The target is a protein annotated as part of a plasmid stabilization system in Cyanophyceae. The site considered here spans several strands, parts of two helices and neighboring loops, including the C-terminal tail.

Target sequence: MKFIVIHTEARKELDAAIAYYEAQKVGLGLDLLSEVETVILKIQQNPNLGTPHKIAGIRRYTIQRFPYIIFYTELEAVIWVIAIAHSKRKPNYWKQRNLETE

The binder is a nanobody, which starts as: DVQLVESGGGLVQAGGSLRLSCAASGFTFSDYYMYWGRQAPGKGREWVSDISLSGSKTYYASSVKGRFTISRDNAKNTLYLQMNNLKPEDTALYYCVKLSIVGESRPSEVWGQGTQVTVSS

Folding the sequences together gives this model.
Amino acid sequence: MKFIVIHTEARKELDAAIAYYEAQKVGLGLDLLSEVETVILKIQQNPNLGTPHKIAGIRRYTIQRFPYIIFYTELEAVIWVIAIAHSKRKPNYWKQRNLETE
Amino acid sequence: DVQLVESGGGLVQAGGSLRLSCAASGFTFSDYYMYWGRQAPGKGREWVSDISLSGSKTYYASSVKGRFTISRDNAKNTLYLQMNNLKPEDTALYYCVKLSIVGESRPSEVWGQGTQVTVSS
Repeated sequence: MKFIVIHTEARKELDAAIAYYEAQKVGLGLDLLSEVETVILKIQQNPNLGTPHKIAGIRRYTIQRFPYIIFYTELEAVIWVIAIAHSKRKPNYWKQRNLETE
Repeated sequence: DVQLVESGGGLVQAGGSLRLSCAASGFTFSDYYMYWGRQAPGKGREWVSDISLSGSKTYYASSVKGRFTISRDNAKNTLYLQMNNLKPEDTALYYCVKLSIVGESRPSEVWGQGTQVTVSS
């Protein structure tokens, strides 16, 4: 079972999303966190869980209760979560994630 | 080509300290997030810590938070891991790691050869 690595920018996306939903309703941000954590554990157990994305080696999984998509890739030693993206963001905005974004 | 060379490992008693270094070459070091991973005897590889491009943001596995400090010197193309209050369970081969995605290219990982840390009780 490969170790999960979450890109720093993906962590920032998740933290911002949690804060947004928690401000809408107490506990809602925690529900998002719980769903994301559950999905990440499922991906760790079965890296083929998500559907293939057009970029080779990348898969995507759509969160059922929230408008978020987890983009990840299975590498030789790790599973790398590259983005936790709002479904309305520009497609593939994260494809330059060897660099920090503002 | 990309090279990552770790050093600074060794034998130390529990409670001791070590500082690991990773010399990077073959890429623009300051453009990439950098990671420390480790592999204990008979176990899989695990993530230890990561650091942002400027070094301003750092993250740690819960097992090492408060004891380990990741840093980088972009002028020297060097990644560091300061390890304090070492425990026998920190015994592992420690790796410098580069993970990246660029454009439409398949995501990549590069690991160094590792530096051995052995913590005796």

All structures and binding outcomes here are predictions from modeled complexes, and none is measured. Residues are numbered sequentially along each chain, without an antibody numbering scheme. Each mutant is built from and compared with the working design, the best so far.

## Mutant 1: position 106

R to V at position 106 is predicted to bind far worse. In CDR3, R106 rests against the target's loop residue A56. Valine may be too short to replace it, but the mutant cannot be placed reliably on the target. Arginine stays.

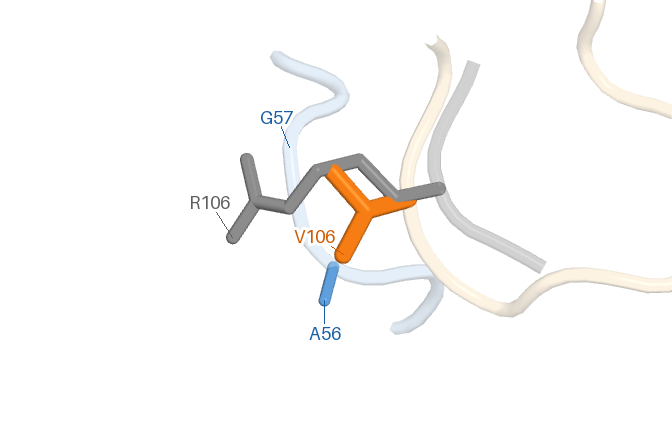
R to V at position 106 near target A56 and G57, with the old side chain gray, the new one orange and target residues blue. Here and below, any dashes link polar atoms that lie close in one sampled model; the text follows the consensus of the predictions, so the two can differ.

## Mutant 2: position 33

Y to F at position 33 leaves computed binding about level. The CDR1 tyrosine touches target H7 and T8 and hydrogen-bonds to E9. Phenylalanine, lacking the hydroxyl, loses that bond and lies against target V5 and H7. The bond seems dispensable, but the mutation is not adopted.

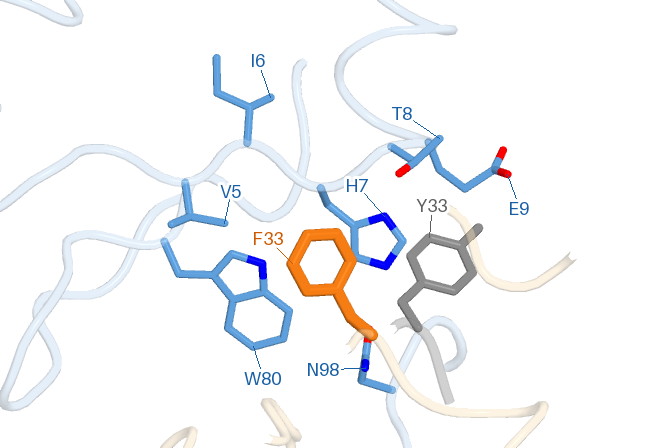
Y to F at position 33, beside target V5, H7, T8 and E9.

## Mutant 3: positions 101 and 106

I to L at position 101 with R to V at position 106 is predicted to be very damaging. Binder I101 sits among target W80, I82, W94 and K95, while the mutant's contacts are uncertain. Valine alone already causes a large drop, so this discarded pair says little about leucine.

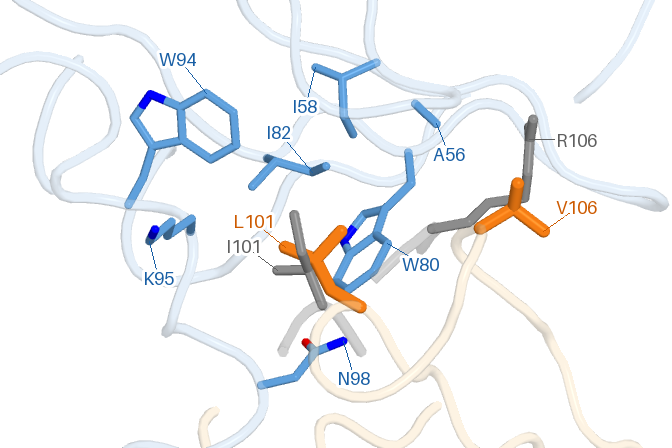
I to L at position 101 and R to V at position 106, with target A56, W80, I82 and W94.

## Mutant 4: position 50

With D to T at position 50, computed binding goes down. In CDR2, D50 hydrogen-bonds to target T8 and forms a salt bridge with R11. The mutant gives no dependable complex, but neutral threonine cannot supply that charge pairing, which may explain the loss. Aspartate remains.

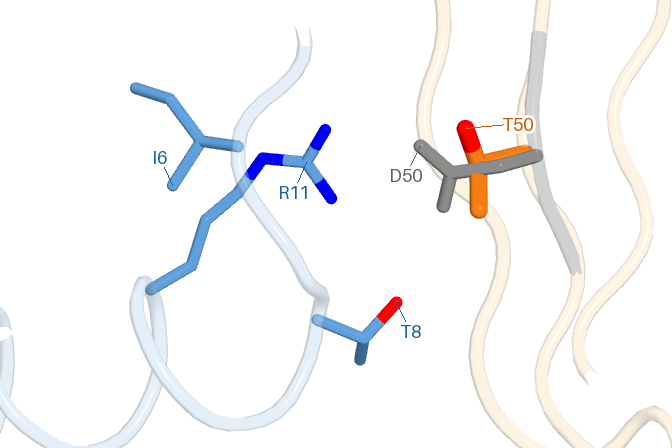
D to T at position 50, overlaid on the earlier pose, with target I6, T8 and R11.

## Mutant 5: positions 53 and 108

L to H at position 53 plus S to F at position 108 has a negative predicted effect. Binder L53 in CDR2 leans on target E100, and binder S108 in CDR3 grazes target L75. Where the new rings would sit is unclear, and neither can be blamed individually. Both are dropped.

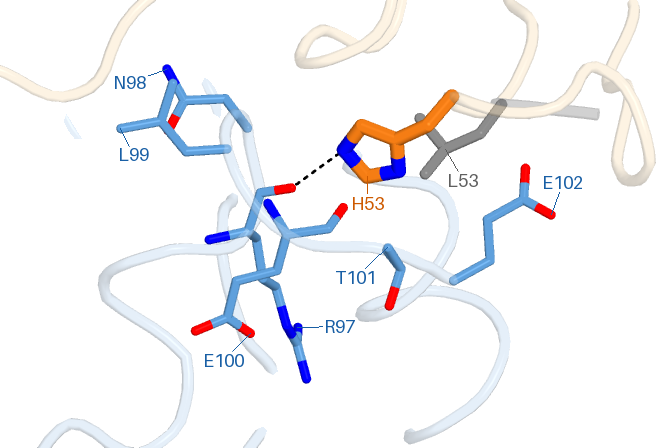
L to H at position 53, beside target R97 through E102.

## Mutant 6: positions 53 and 99

Combining L to I at position 53 with L to Q at position 99 sends computed binding sharply down. Binder L99 in CDR3 covers a hydrophobic strand surface formed by target V5, V78 and W80. Polar glutamine plausibly suits it poorly, though the second mutation and an uncertain pose leave the cause open. Neither is kept.

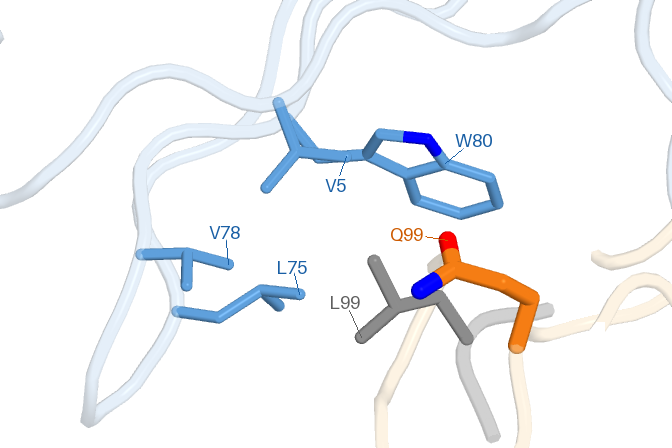
L to Q at position 99, overlaid on the earlier pose, with target V5, V78 and W80.

## Mutant 7: positions 32 and 100

Y to D at position 32 with S to K at position 100 is predicted to bind worse. Binder Y32 lies against target N98, while binder S100 skims target W80 and N98. Losing a ring or crowding in a long lysine could each hurt, but no trustworthy pose emerges. The working design is unchanged.

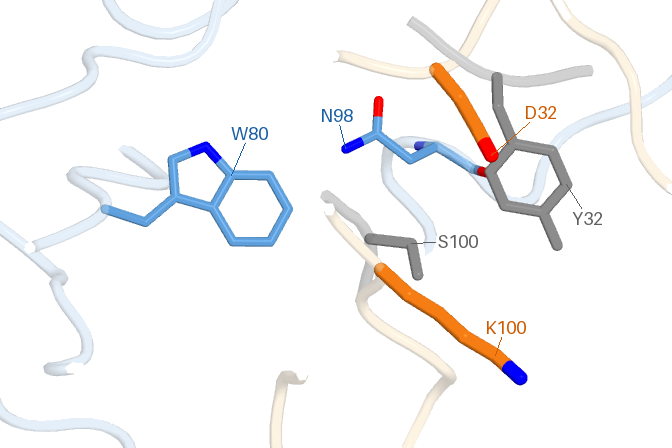
Y to D at position 32 and S to K at position 100, with target W80 and N98.

## Mutant 8: position 35

Y to M at position 35 is predicted to be tolerated, with no clear gain. Tyrosine presses on target V5, whereas flexible methionine only brushes V5 and V78. Nearby, binder Y33 trades its hydrogen bond to target E9 for one to the I6 backbone. Close packing here seems optional, though Y35 stays.

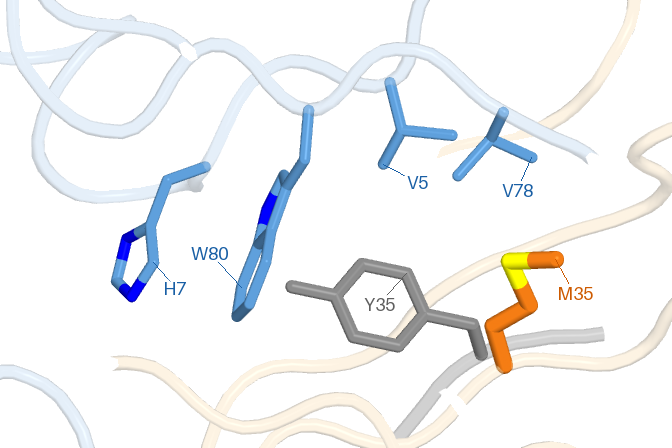
Y to M at position 35, near target V5, H7, V78 and W80.

## Mutant 9: position 33

Y to D at position 33 is predicted to bind better. Aspartate gives up the ring's contacts with target H7 and E9 but hydrogen-bonds to both the backbone and side chain of T8. A small, negative acceptor probably suits this start of a helix. Binder K98 also gains a salt bridge with target E100. This becomes the working design.

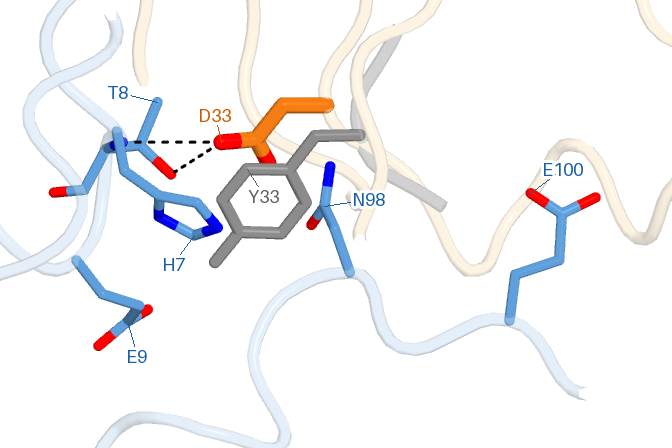
Y to D at position 33, with target H7, T8 and E9.

## Mutant 10: positions 53 and 102

With L to S at position 53 and V to S at position 102, computed binding goes up. Position 53 now has no consistent target contact as either residue. Binder V102 touches target E100 and E102, while serine just grazes target L99 and E100. Binder D33 adds contacts with target H7 and N98. Small polar residues may suit these surroundings better, but the credit cannot be divided. Both are carried forward.

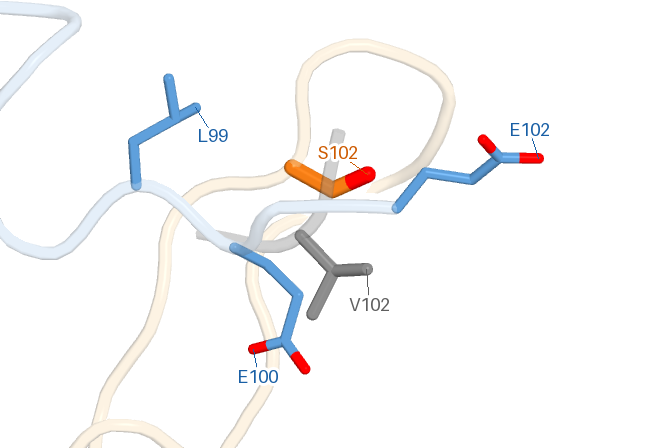
V to S at position 102, beside target L99, E100 and E102.

## Mutant 11: position 100

The predicted effect of S to M at position 100 is negative. Serine hydrogen-bonds to target E100, while methionine touches that glutamate without bonding to it. The hydroxyl appears more useful than added bulk, and serine is retained.

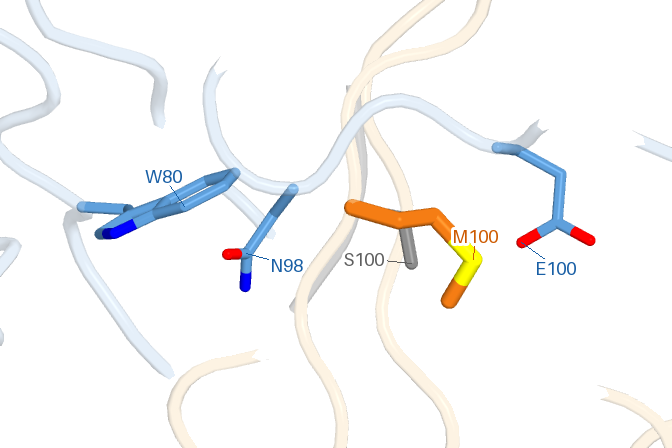
S to M at position 100, with target W80, N98 and E100.

## Mutant 12: position 101

I to A at position 101 is predicted to be severely damaging. Isoleucine fills the pocket lined by target W80, I82, W94 and K95, and its backbone pairs with those of target N98 and E100. Alanine hardly reaches the walls and loses both bonds, probably leaving a cavity. It is rejected.

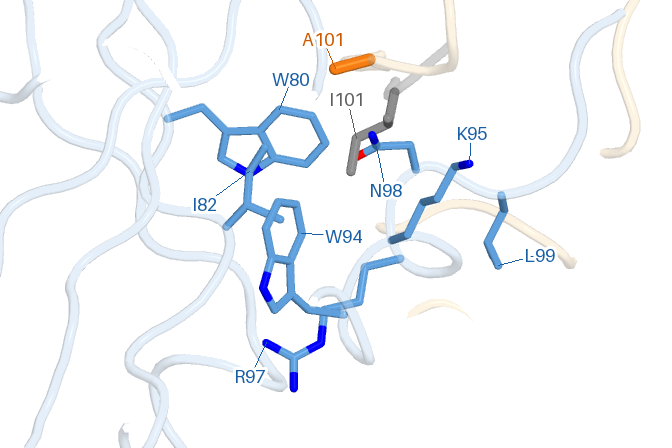
I to A at position 101, among target W80, I82, W94 and K95.

## Mutant 13: position 101

I to F at position 101 lowers computed binding. The ring keeps the pocket contacts and also reaches target I55 and I58, but the backbone bond to target E100 disappears, as do binder D33's contacts with target H7 and N98. The extra bulk may disturb the fit, and it is not adopted.

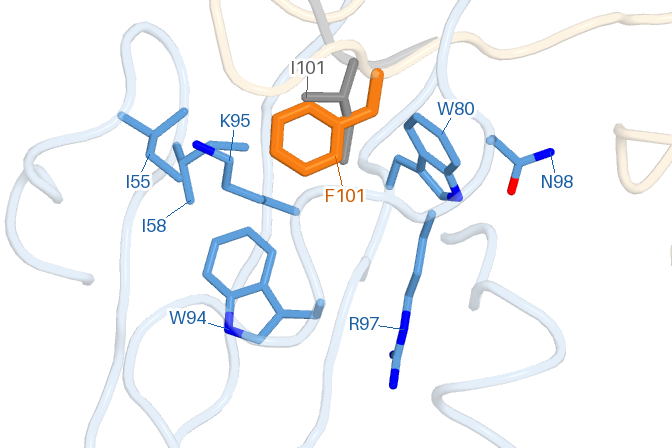
I to F at position 101, among target I55, I58, W80 and W94.

## Mutant 14: position 101

I to L at position 101 is predicted to be advantageous. Leucine preserves the pocket contacts and both backbone bonds while also reaching target L99. The same volume, branched differently, seems to fit better, a benefit unseen in mutant 3. Leucine joins the working design.

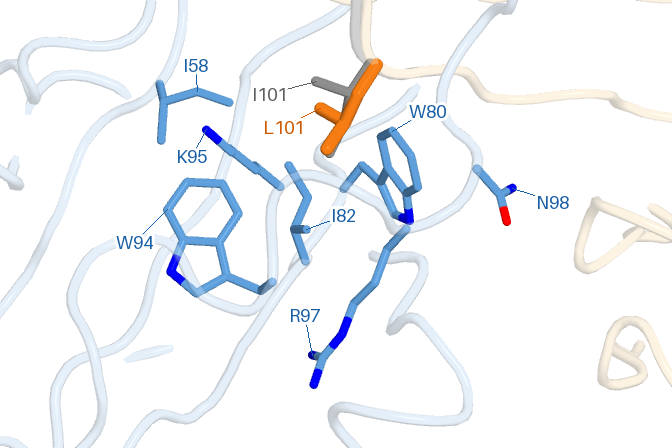
I to L at position 101, among target W80, I82, W94 and K95.

## Mutant 15: position 106

R to V at position 106, retried in this background, is again predicted to bind far worse. Arginine spans target A56 and G57, whereas valine reaches only A56. That small difference does not readily explain so large a drop. R106 is kept.

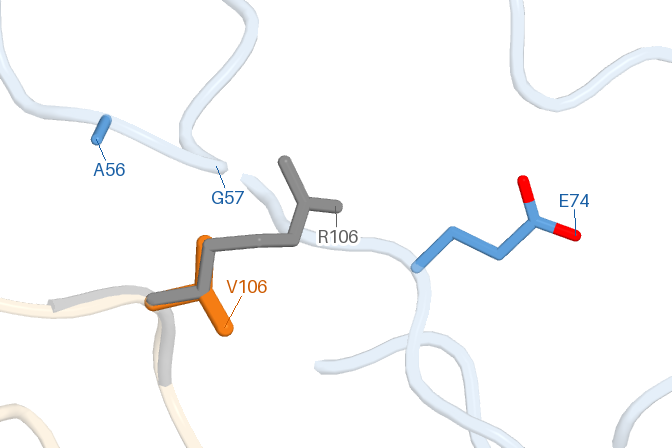
R to V at position 106, with target A56, G57 and E74.

## Mutant 16: positions 33 and 100

D to R at position 33 with S to T at position 100 has a negative predicted effect. Arginine abandons target H7 and T8 for a salt bridge with E100, and threonine loses serine's hydrogen bond to that glutamate. The binder shifts, and its D50 no longer pairs with target R11. Either mutation could contribute, and neither is kept.

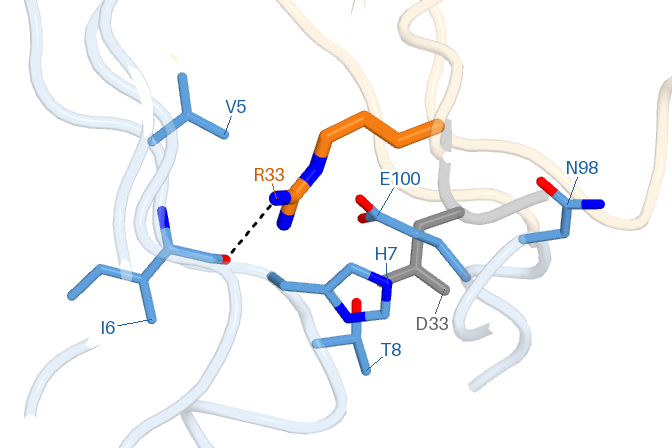
D to R at position 33, with target H7, T8, N98 and E100.

## The resulting design

The best design overall is mutant 14: DVQLVESGGGLVQAGGSLRLSCAASGFTFSDYDMYWGRQAPGKGREWVSDISSSGSKTYYASSVKGRFTISRDNAKNTLYLQMNNLKPEDTALYYCVKLSLSGESRPSEVWGQGTQVTVSS

It carries Y to D at position 33, L to S at position 53, I to L at position 101 and V to S at position 102. It is predicted to bind far better than the start, with moderate confidence in the modeled interface.

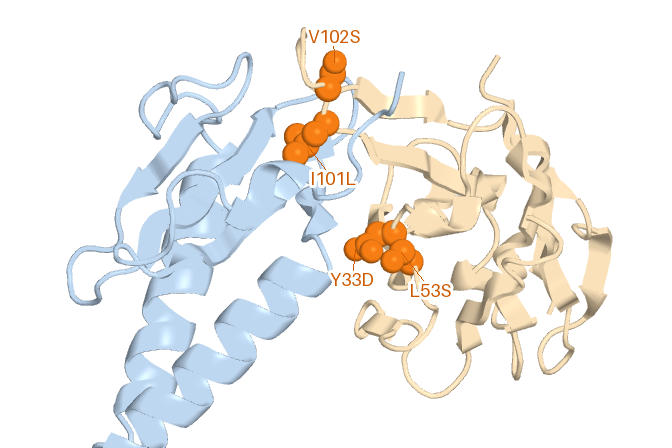
The final complex, with the target pale blue, the binder pale orange and the mutated side chains as orange spheres.

The predictions favor a hydrophobic CDR3 center: binder L99 over target V5, V78 and W80, and a medium-sized aliphatic residue at position 101, where leucine leads those tried. Around it they favor short polar side chains, with binder D33 bonding to target H7 and T8, binder D50 to target R11, and binder S100 to target E100. Arginine is preferred at position 106, as is the serine pair at 53 and 102. They disfavor underfilling or overfilling the pocket at position 101, valine at 106, and replacements that sacrifice the polar bonds at 50 and 100.